The target was a DNA-binding transcriptional regulator from Winslowiella, or possibly one domain of it. Its binding site combined largely nonpolar helical surfaces, adjoining loops and an asparagine-rich stretch near the C-terminus.

Target sequence: MKSEDTLDWYPAQLPPVKIILGNAILEICKLGRPINTRTLLEYLQVAQNNQKRRDDKIAMQTAIDVLRDNQRINGRL

Starting minibinder: SSEFKEKLREIADEFRELAEKEFGLTYEEVEELFKREPFTSKYGLMVFLLEIAKDIAEKLSEEDQERVVDSAREILEELKN

In silico complex, binder last:
Amino acid sequence: MKSEDTLDWYPAQLPPVKIILGNAILEICKLGRPINTRTLLEYLQVAQNNQKRRDDKIAMQTAIDVLRDNQRINGRL
Amino acid sequence: SSEFKEKLREIADEFRELAEKEFGLTYEEVEELFKREPFTSKYGLMVFLLEIAKDIAEKLSEEDQERVVDSAREILEELKN
């Protein structure tokens, strides 16, 4: 049985997370906002609510988990 | 675009230098750490995000490229203090 939330990075997870974060950077720039973990998380959490496909939801949750876990461990960036 | 990617590389090197100082590691050890565990440190996460920004450079206008550089420098300055 596979875990829904994995914190381990696999080569298979990297491409979809990179695409999601790249798109987030582009959209945040269009809004004229600074790019940091807070603005990325704010964007991704709203974007997650609009995902319909299971694979897209999983990748989005993975990106959110990466940023949240980093923020929890390392504090504010 | 070539100048933008060079600026991002320089900023990523500065994050690696901060990691060298904080963790007591060599530059090569920091590079290996970030490849193995990119998201466990704030420095590794920043380097990862800068790599993504380089990958999407052609999709960024000149103004947006400046926003990316300014955002990265702001975080770098916060971590130096």
């Amino acid at each position: 049985m596979k875990s829904e939330d994995t914190l381990d990075w696999y080569p298979a997870q990297l491409p979809p997370v990179k695409i999601i974060l790249g798109n987030a950077i582009l959209e945040i720039c269009k809004l004229g906002r600074p790019i940091n973990t807070r603005t990325l998380l704010e964007y991704l959490q709203v974007a997650q609510n609009n995902q319909k496909r299971r694979d897209d939801k999983i990748a989005m949750q993975t990106a959110i988990d990466v940023l949240r876990d980093n923020q929890r461990i390392n504090g504010r960036l | 675009s070539s100048e933008f990617k060079e600026k991002l590389r320089e900023i990523a090197d500065e994050f690696r230098e901060l990691a060298e100082k904080e963790f007591g590691l060599t530059y090569e050890e920091v590079e290996e750490l970030f490849k193995r565990e990119p998201f466990t440190s704030k420095y590794g996460l920043m380097v990862f995000l800068l790599e993504i920004a380089k990958d999407i450079a052609e999709k960024l206008s000149e103004e947006d490229q400046e926003r990316v550089v300014d955002s990265a420098r702001e975080i770098l300055e916060e971590l130096k203090n």

All structures and outcomes described here were computed predictions, with none measured in a laboratory.

In the starting design, binder helix 3 lay against the target helices, the preceding loop hydrogen-bonded to target N70 and N74, and helix 4 met the target from C29 to N36. Each variant was made from, and compared with, the best design up to that point, called the reference. Residues belong to the binder unless marked as the target's.

## Variant 1: L49A+L60P

Predicted binding by the L49A+L60P variant trailed far behind that of the starting design. L49 had rested on target L40, and L60 on target L26, but the variant could not be placed reliably. Alanine removes nonpolar bulk and proline restricts the backbone, so either could have been responsible.

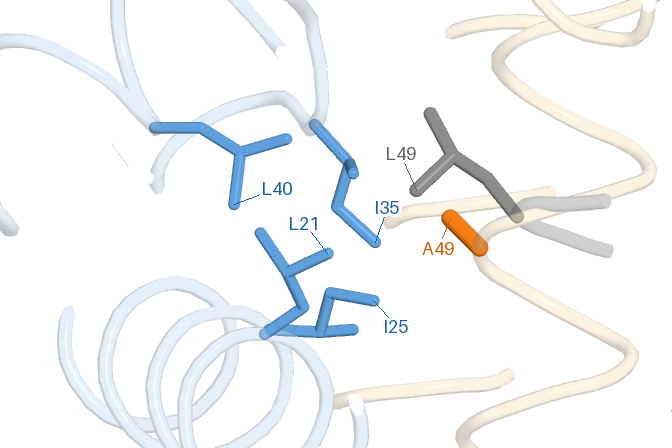
L49A near target L21, I25, I35 and L40, with the old side chain in gray, the new in orange and target residues in blue. Each close-up shows one of several predicted models, with close polar atoms joined by dashes; the text counts only contacts that most of the models share.

## Variant 2: T40G+R67I

T40G+R67I was flagged for a predicted affinity gain and became the reference. I67 kept arginine's packing against target C29 and G32, although the hydrogen bond to the latter's backbone disappeared. Backbone hydrogen bonds from position 40 to target N74 and from F39 to target N70 also went. Isoleucine may have suited the uncharged patch, or glycine may have relaxed the loop, but the contacts alone did not explain the gain.

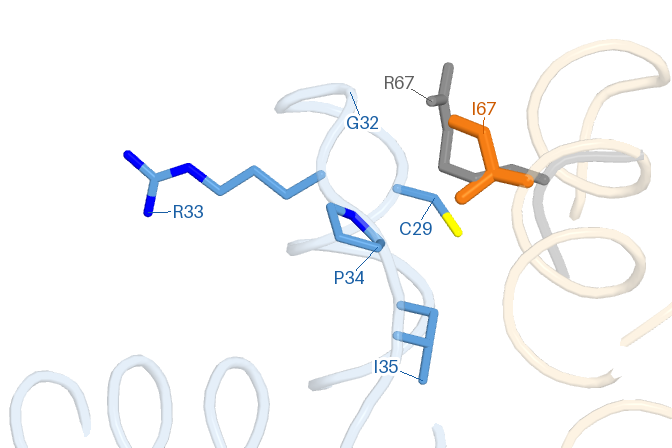
R67I beside target C29, G32, R33, P34 and I35.

## Variant 3: E22R+K42A

The E22R+K42A variant was predicted to lose much of its affinity. Position 22 had no stable target contact in either form, while alanine gave up the packing of K42 against target N74. The binder shifted, separating L45, F48 and L49 from target N70, L14 and L40, respectively, which suggested a poorer seating of helix 3.

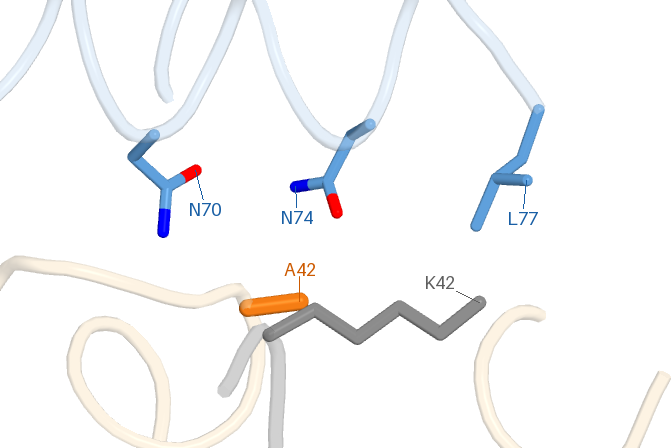
K42A with target N70, N74 and L77.

## Variant 4: L33K+E37N

The binder with L33K+E37N was expected to bind about as avidly as the reference, which was retained. Position 33 made no lasting contact, and position 37 went from grazing target L7 to grazing target L7 and W9. Such marginal contacts were consistent with little change.

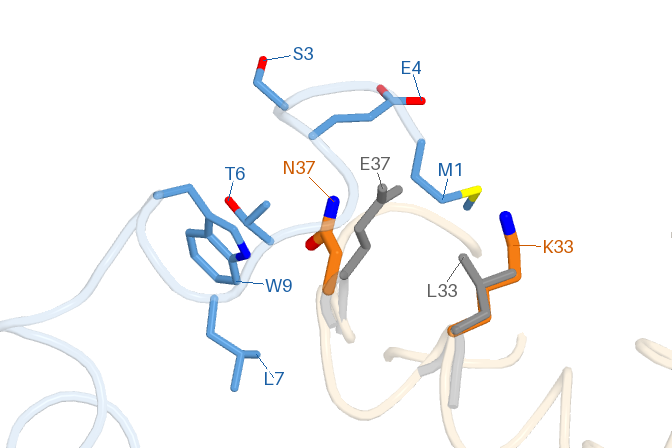
E37N and L33K with target M1, S3, E4, T6, L7 and W9.

## Variant 5: F23R+E37N

Modelled binding by F23R+E37N fell short of that of the reference. N37 settled against target L7 and Y10, but the binder moved, and L45, L49 and I52 left target N70, L40 and K18, respectively. Neither residue at position 23 engaged the target steadily, so arginine may have acted by disturbing the binder's own packing.

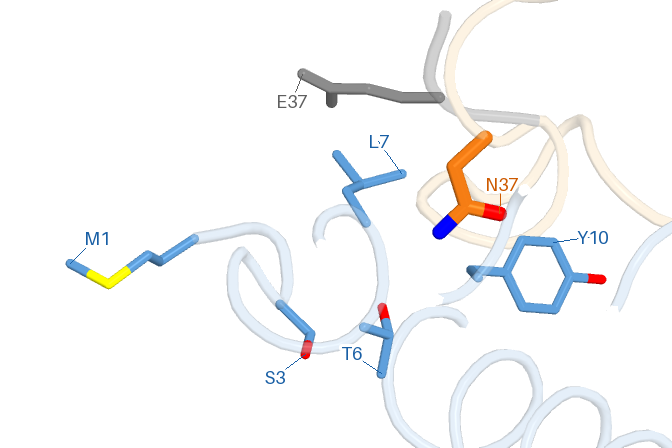
E37N among target M1, S3, T6, L7 and Y10.

## Variant 6: F23R+K42A

For F23R+K42A, the prediction signalled a large affinity loss. R23 formed no stable contact, and A42 only brushed target N70 and N74, where lysine had packed against the latter. F39 found new nonpolar partners in a shifted pose, but these apparently could not replace the hold of helix 3 on target L14, L40 and N70.

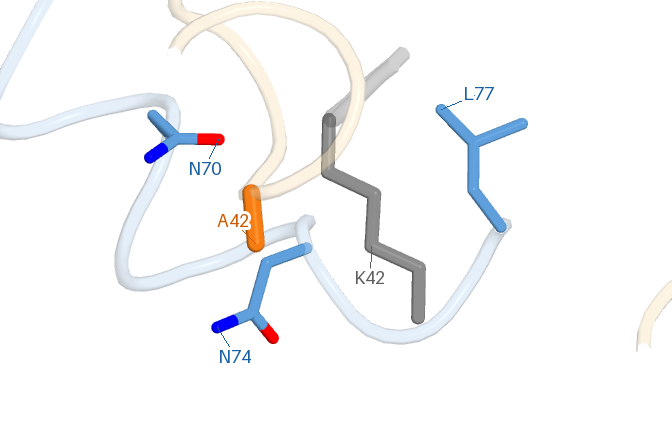
K42A near target N70, N74 and L77.

## Variant 7: E20A+K42A

The E20A+K42A variant was predicted to keep roughly the affinity of the reference and was not carried forward. Position 20 had no steady partner on the target. Packing against target N74 was lost, but the backbones of A42 and F39 both gained hydrogen bonds to target N70. These may have compensated, suggesting that lysine was dispensable in some settings.

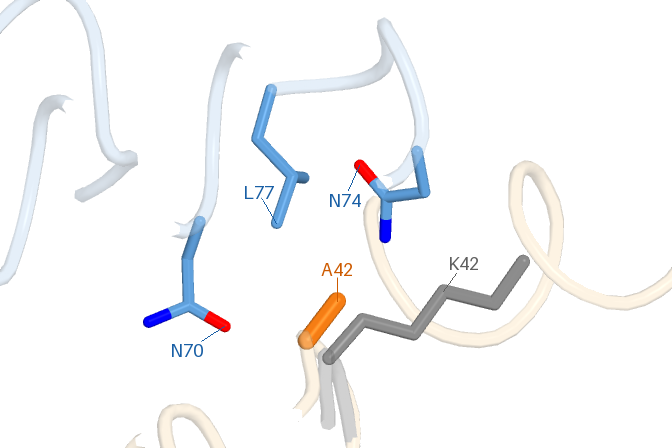
K42A alongside target N70, N74 and L77.

## Variant 8: E37N+K42A

The binder with E37N+K42A was expected to bind far less avidly than the reference. A42 lost touch with the target, and position 37 drifted from target L7 toward target V66 and D69. Despite a new salt bridge between E51 and target K18, helix 3 again surrendered contacts with target L14, L40 and N70, which probably mattered more.

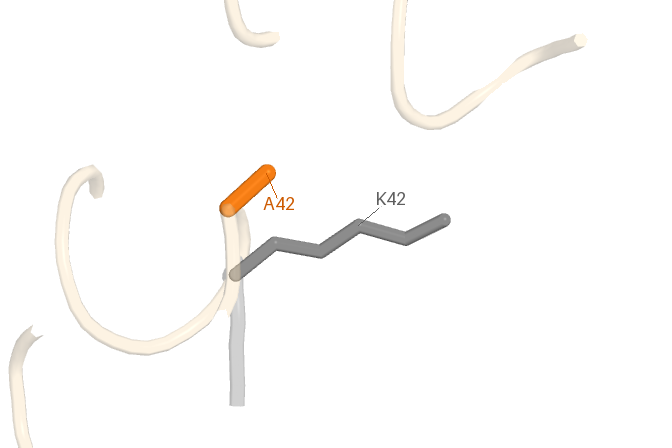
K42A with the old binder laid onto the new pose and no target residue close enough to draw.

## Variant 9: K42L+E78D

Computed binding by K42L+E78D lagged far behind that of the reference. Leucine did not reproduce lysine's contact with target N74, and the shorter D78 lost a glancing contact with target L77. Helix 3 slipped from target L14, L40 and N70, so nonpolar bulk at position 42 seemed insufficient beside this polar stretch.

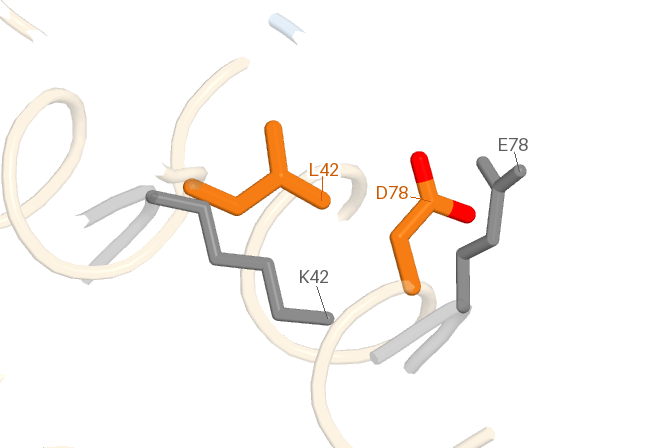
K42L and E78D with the old binder laid onto the new pose and no target residue near enough to show.

## Variant 10: K42I+I52T

K42I+I52T was flagged for a large predicted loss of affinity. I42 traded target N74 for packing on target R76 and a backbone hydrogen bond to target N70. I52 had lain against target K18 and L21, whereas T52 met target I25 in a displaced pose. A smaller, polar residue plausibly fitted this nonpolar surface poorly, although its effect was not isolated.

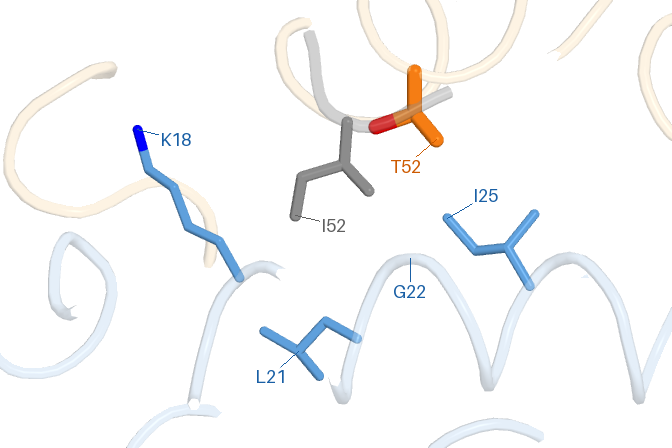
I52T facing target K18, L21, G22 and I25.

## Variant 11: L49F+I67M

The L49F+I67M variant was predicted to suffer a steep drop in affinity. L49 had contacted target L40, and I67 target C29 and G32, but no dependable arrangement emerged for their replacements. The same had happened with L49A, hinting at a size preference at position 49, though both cases included a second edit.

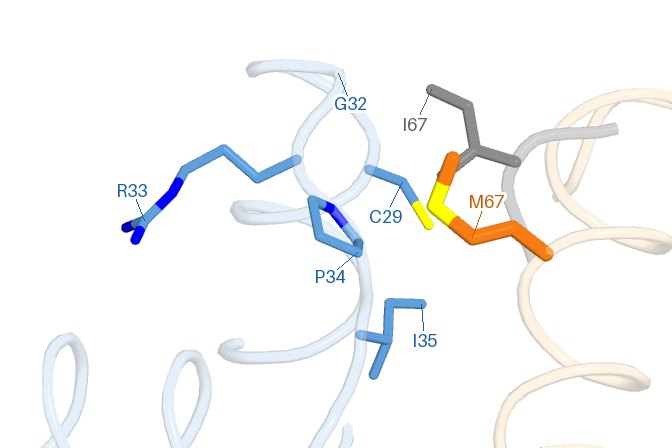
I67M beside target C29, G32, R33, P34 and I35.

## Variant 12: I52V+S71T

The binder with I52V+S71T was expected to bind much less avidly than the reference. It adopted a different pose, in which V52 retained target K18 but lost target L21. S71 had packed against target I35 and hydrogen-bonded to its backbone, while T71 met target C29 instead. Either valine's shorter reach or threonine's added methyl group could have unsettled the fit.

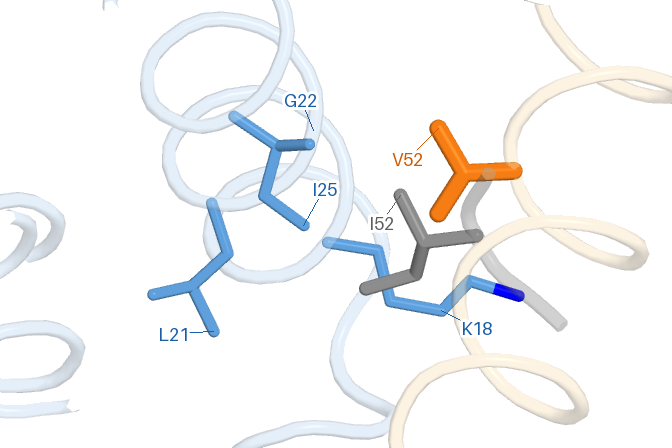
I52V with target K18, L21, G22 and I25.

## Variant 13: E37N+F48L

Predicted binding by E37N+F48L surpassed that of the reference, and both edits joined T40G+R67I in the new reference. N37 packed against target T6, where glutamate had only skimmed target L7. L48 kept target K18 but relinquished the ring's contacts with target L14 and L21. Meanwhile, F39 recovered its backbone hydrogen bond to target N70, and L45 its packing on target L67. The smaller leucine may have let its neighbours settle. E37N had brought no gain in earlier pairings, but neither edit was tested alone.

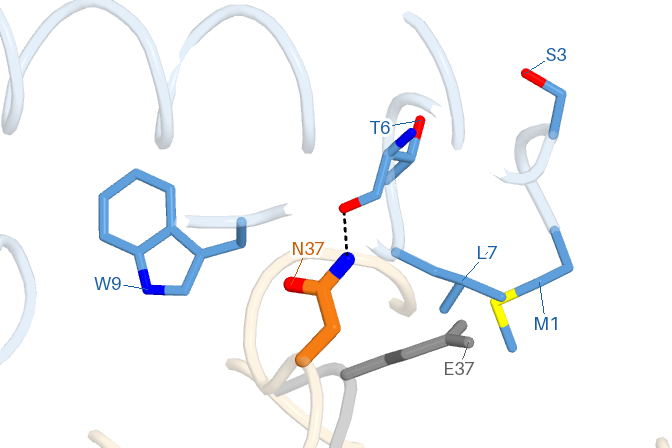
E37N near target M1, S3, T6, L7 and W9.

## Variant 14: E6K+F23R

For E6K+F23R, the prediction indicated an affinity loss. Neither helix 1 position held a stable target contact before or after, yet N37 parted from target T6 and F39 from target L14. The effect was presumably indirect, perhaps passing through the binder's fold.

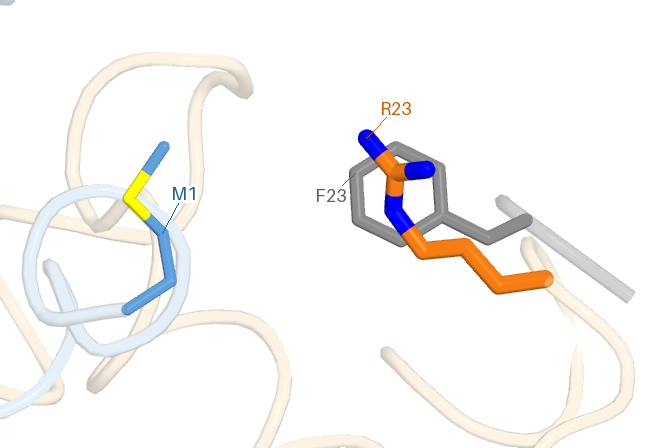
F23R with target M1.

## Variant 15: F23R+L33K

The F23R+L33K variant was predicted to lose affinity. Both edits put a charge in place of a hydrophobic side chain that had no steady target partner. The pose shifted, and E51 and D55 formed salt bridges with target K18. These apparently did not offset the separation of N37 from target T6, or the loss of F39's packing on target L14 and hydrogen bond to target N70.

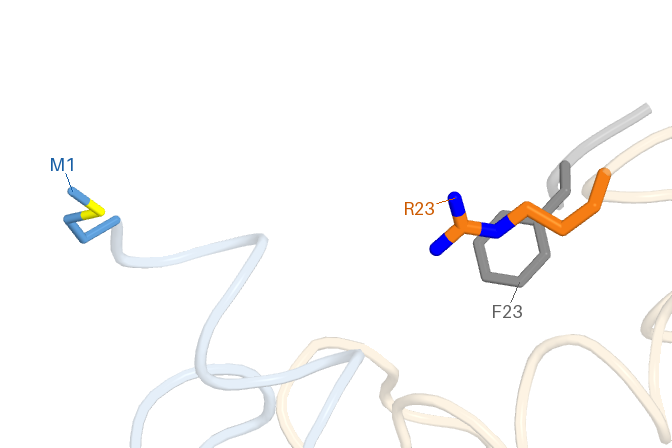
F23R shown near target M1.

## Variant 16: L33K+A53S

The binder with L33K+A53S was expected to bind less avidly than the reference. Neither position engaged the target steadily, but the binder moved, bringing L45 and L49 onto target N36 and I35 while losing contacts with target T6, L14 and L67. Added polarity may have altered how the binder's helices packed together.

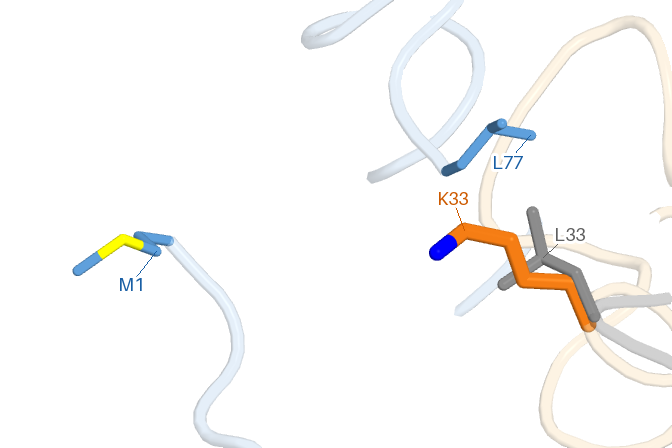
L33K with target M1 and L77.

## Variant 17: N37Q+S71F

Modelled binding by N37Q+S71F fell far below that of the reference. Q37 lost target T6. F71 spread across target I35, N36 and L40, but lacked the hydroxyl that had bonded to the target backbone. The ring may also have pushed the binder aside, since the pose shifted and both F39 and S41 lost their hydrogen bonds to target N70.

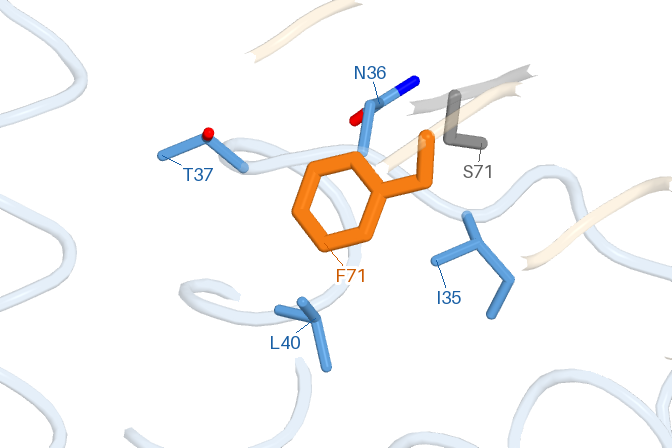
S71F with target I35, N36, T37 and L40, the old binder laid onto the new pose.

## Variant 18: F23R+K42A

F23R+K42A, now applied to the reference containing E37N+F48L, was flagged for a large predicted affinity loss. Lysine's packing against target N74 and L77 gave way to a backbone hydrogen bond to target N74, while R23 remained without a stable partner. L48 gained target L21, but N37 left target T6 and L45 left target L67 and N70, suggesting that this end of the interface had loosened.

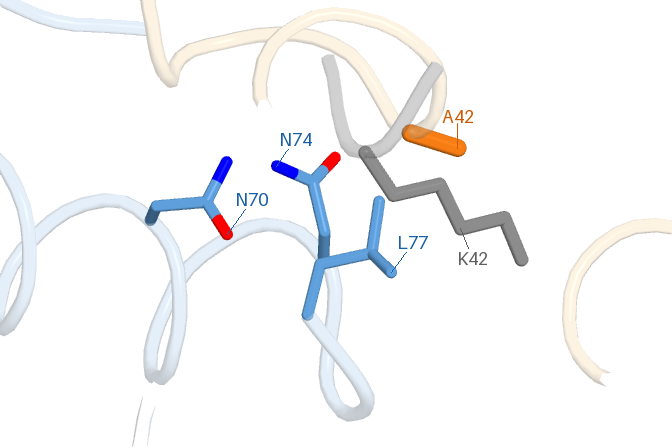
K42A next to target N70, N74 and L77.

## The final design and what the target favored

The best design was variant 13, which carried E37N+T40G+F48L+R67I and was predicted to bind far better than the starting design.

Final sequence: SSEFKEKLREIADEFRELAEKEFGLTYEEVEELFKRNPFGSKYGLMVLLLEIAKDIAEKLSEEDQEIVVDSAREILEELKN

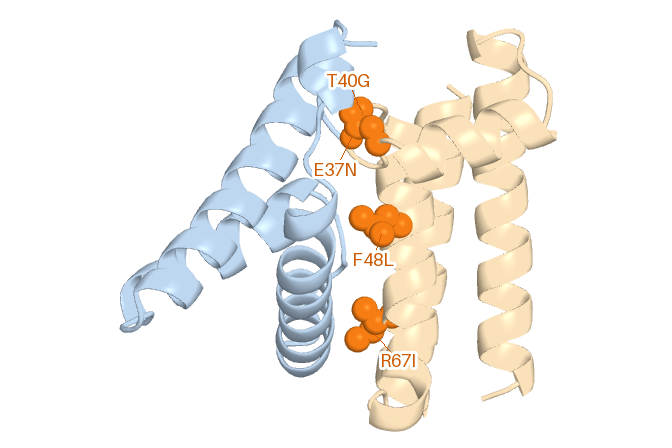
The whole final complex, with the target in pale blue, the binder in pale orange and side chains that differ from the start as orange spheres.

The predictions favored an aliphatic face on helix 3: L45 against target L67 and N70, L48 against target K18, L49 against target L40, I52 against target K18 and L21, and I56 against target G22, I25 and L26. Leucine sufficed at position 48, whereas every variant that resized L49 or shortened I52 fared much worse.

At one end, the favored arrangement placed the aromatic F39 on target W9, L14, L21 and V66, with backbone hydrogen bonds from F39 and S41 to target N70. This loop accommodated asparagine at position 37 and glycine at position 40. Lysine was the safest residue at position 42, probably because its long chain could lie along target N74 and L77 with its charge exposed, although alanine was tolerated once. At the other end, the predictions favored a compact nonpolar residue at position 67 against target C29 and G32, and a small hydrogen-bonding serine at position 71 against the backbone of target I35.

The changes to avoid were enlarging S71 and putting arginine in place of F23, which accompanied a predicted loss in every pairing despite having no steady target contact. Because edits always came in pairs, these preferences remained inferences. Across the series, new salt bridges or extra packing never rescued a variant whose pose had shifted, and the predictions favored designs that kept helix 3 and both ends of the interface seated together.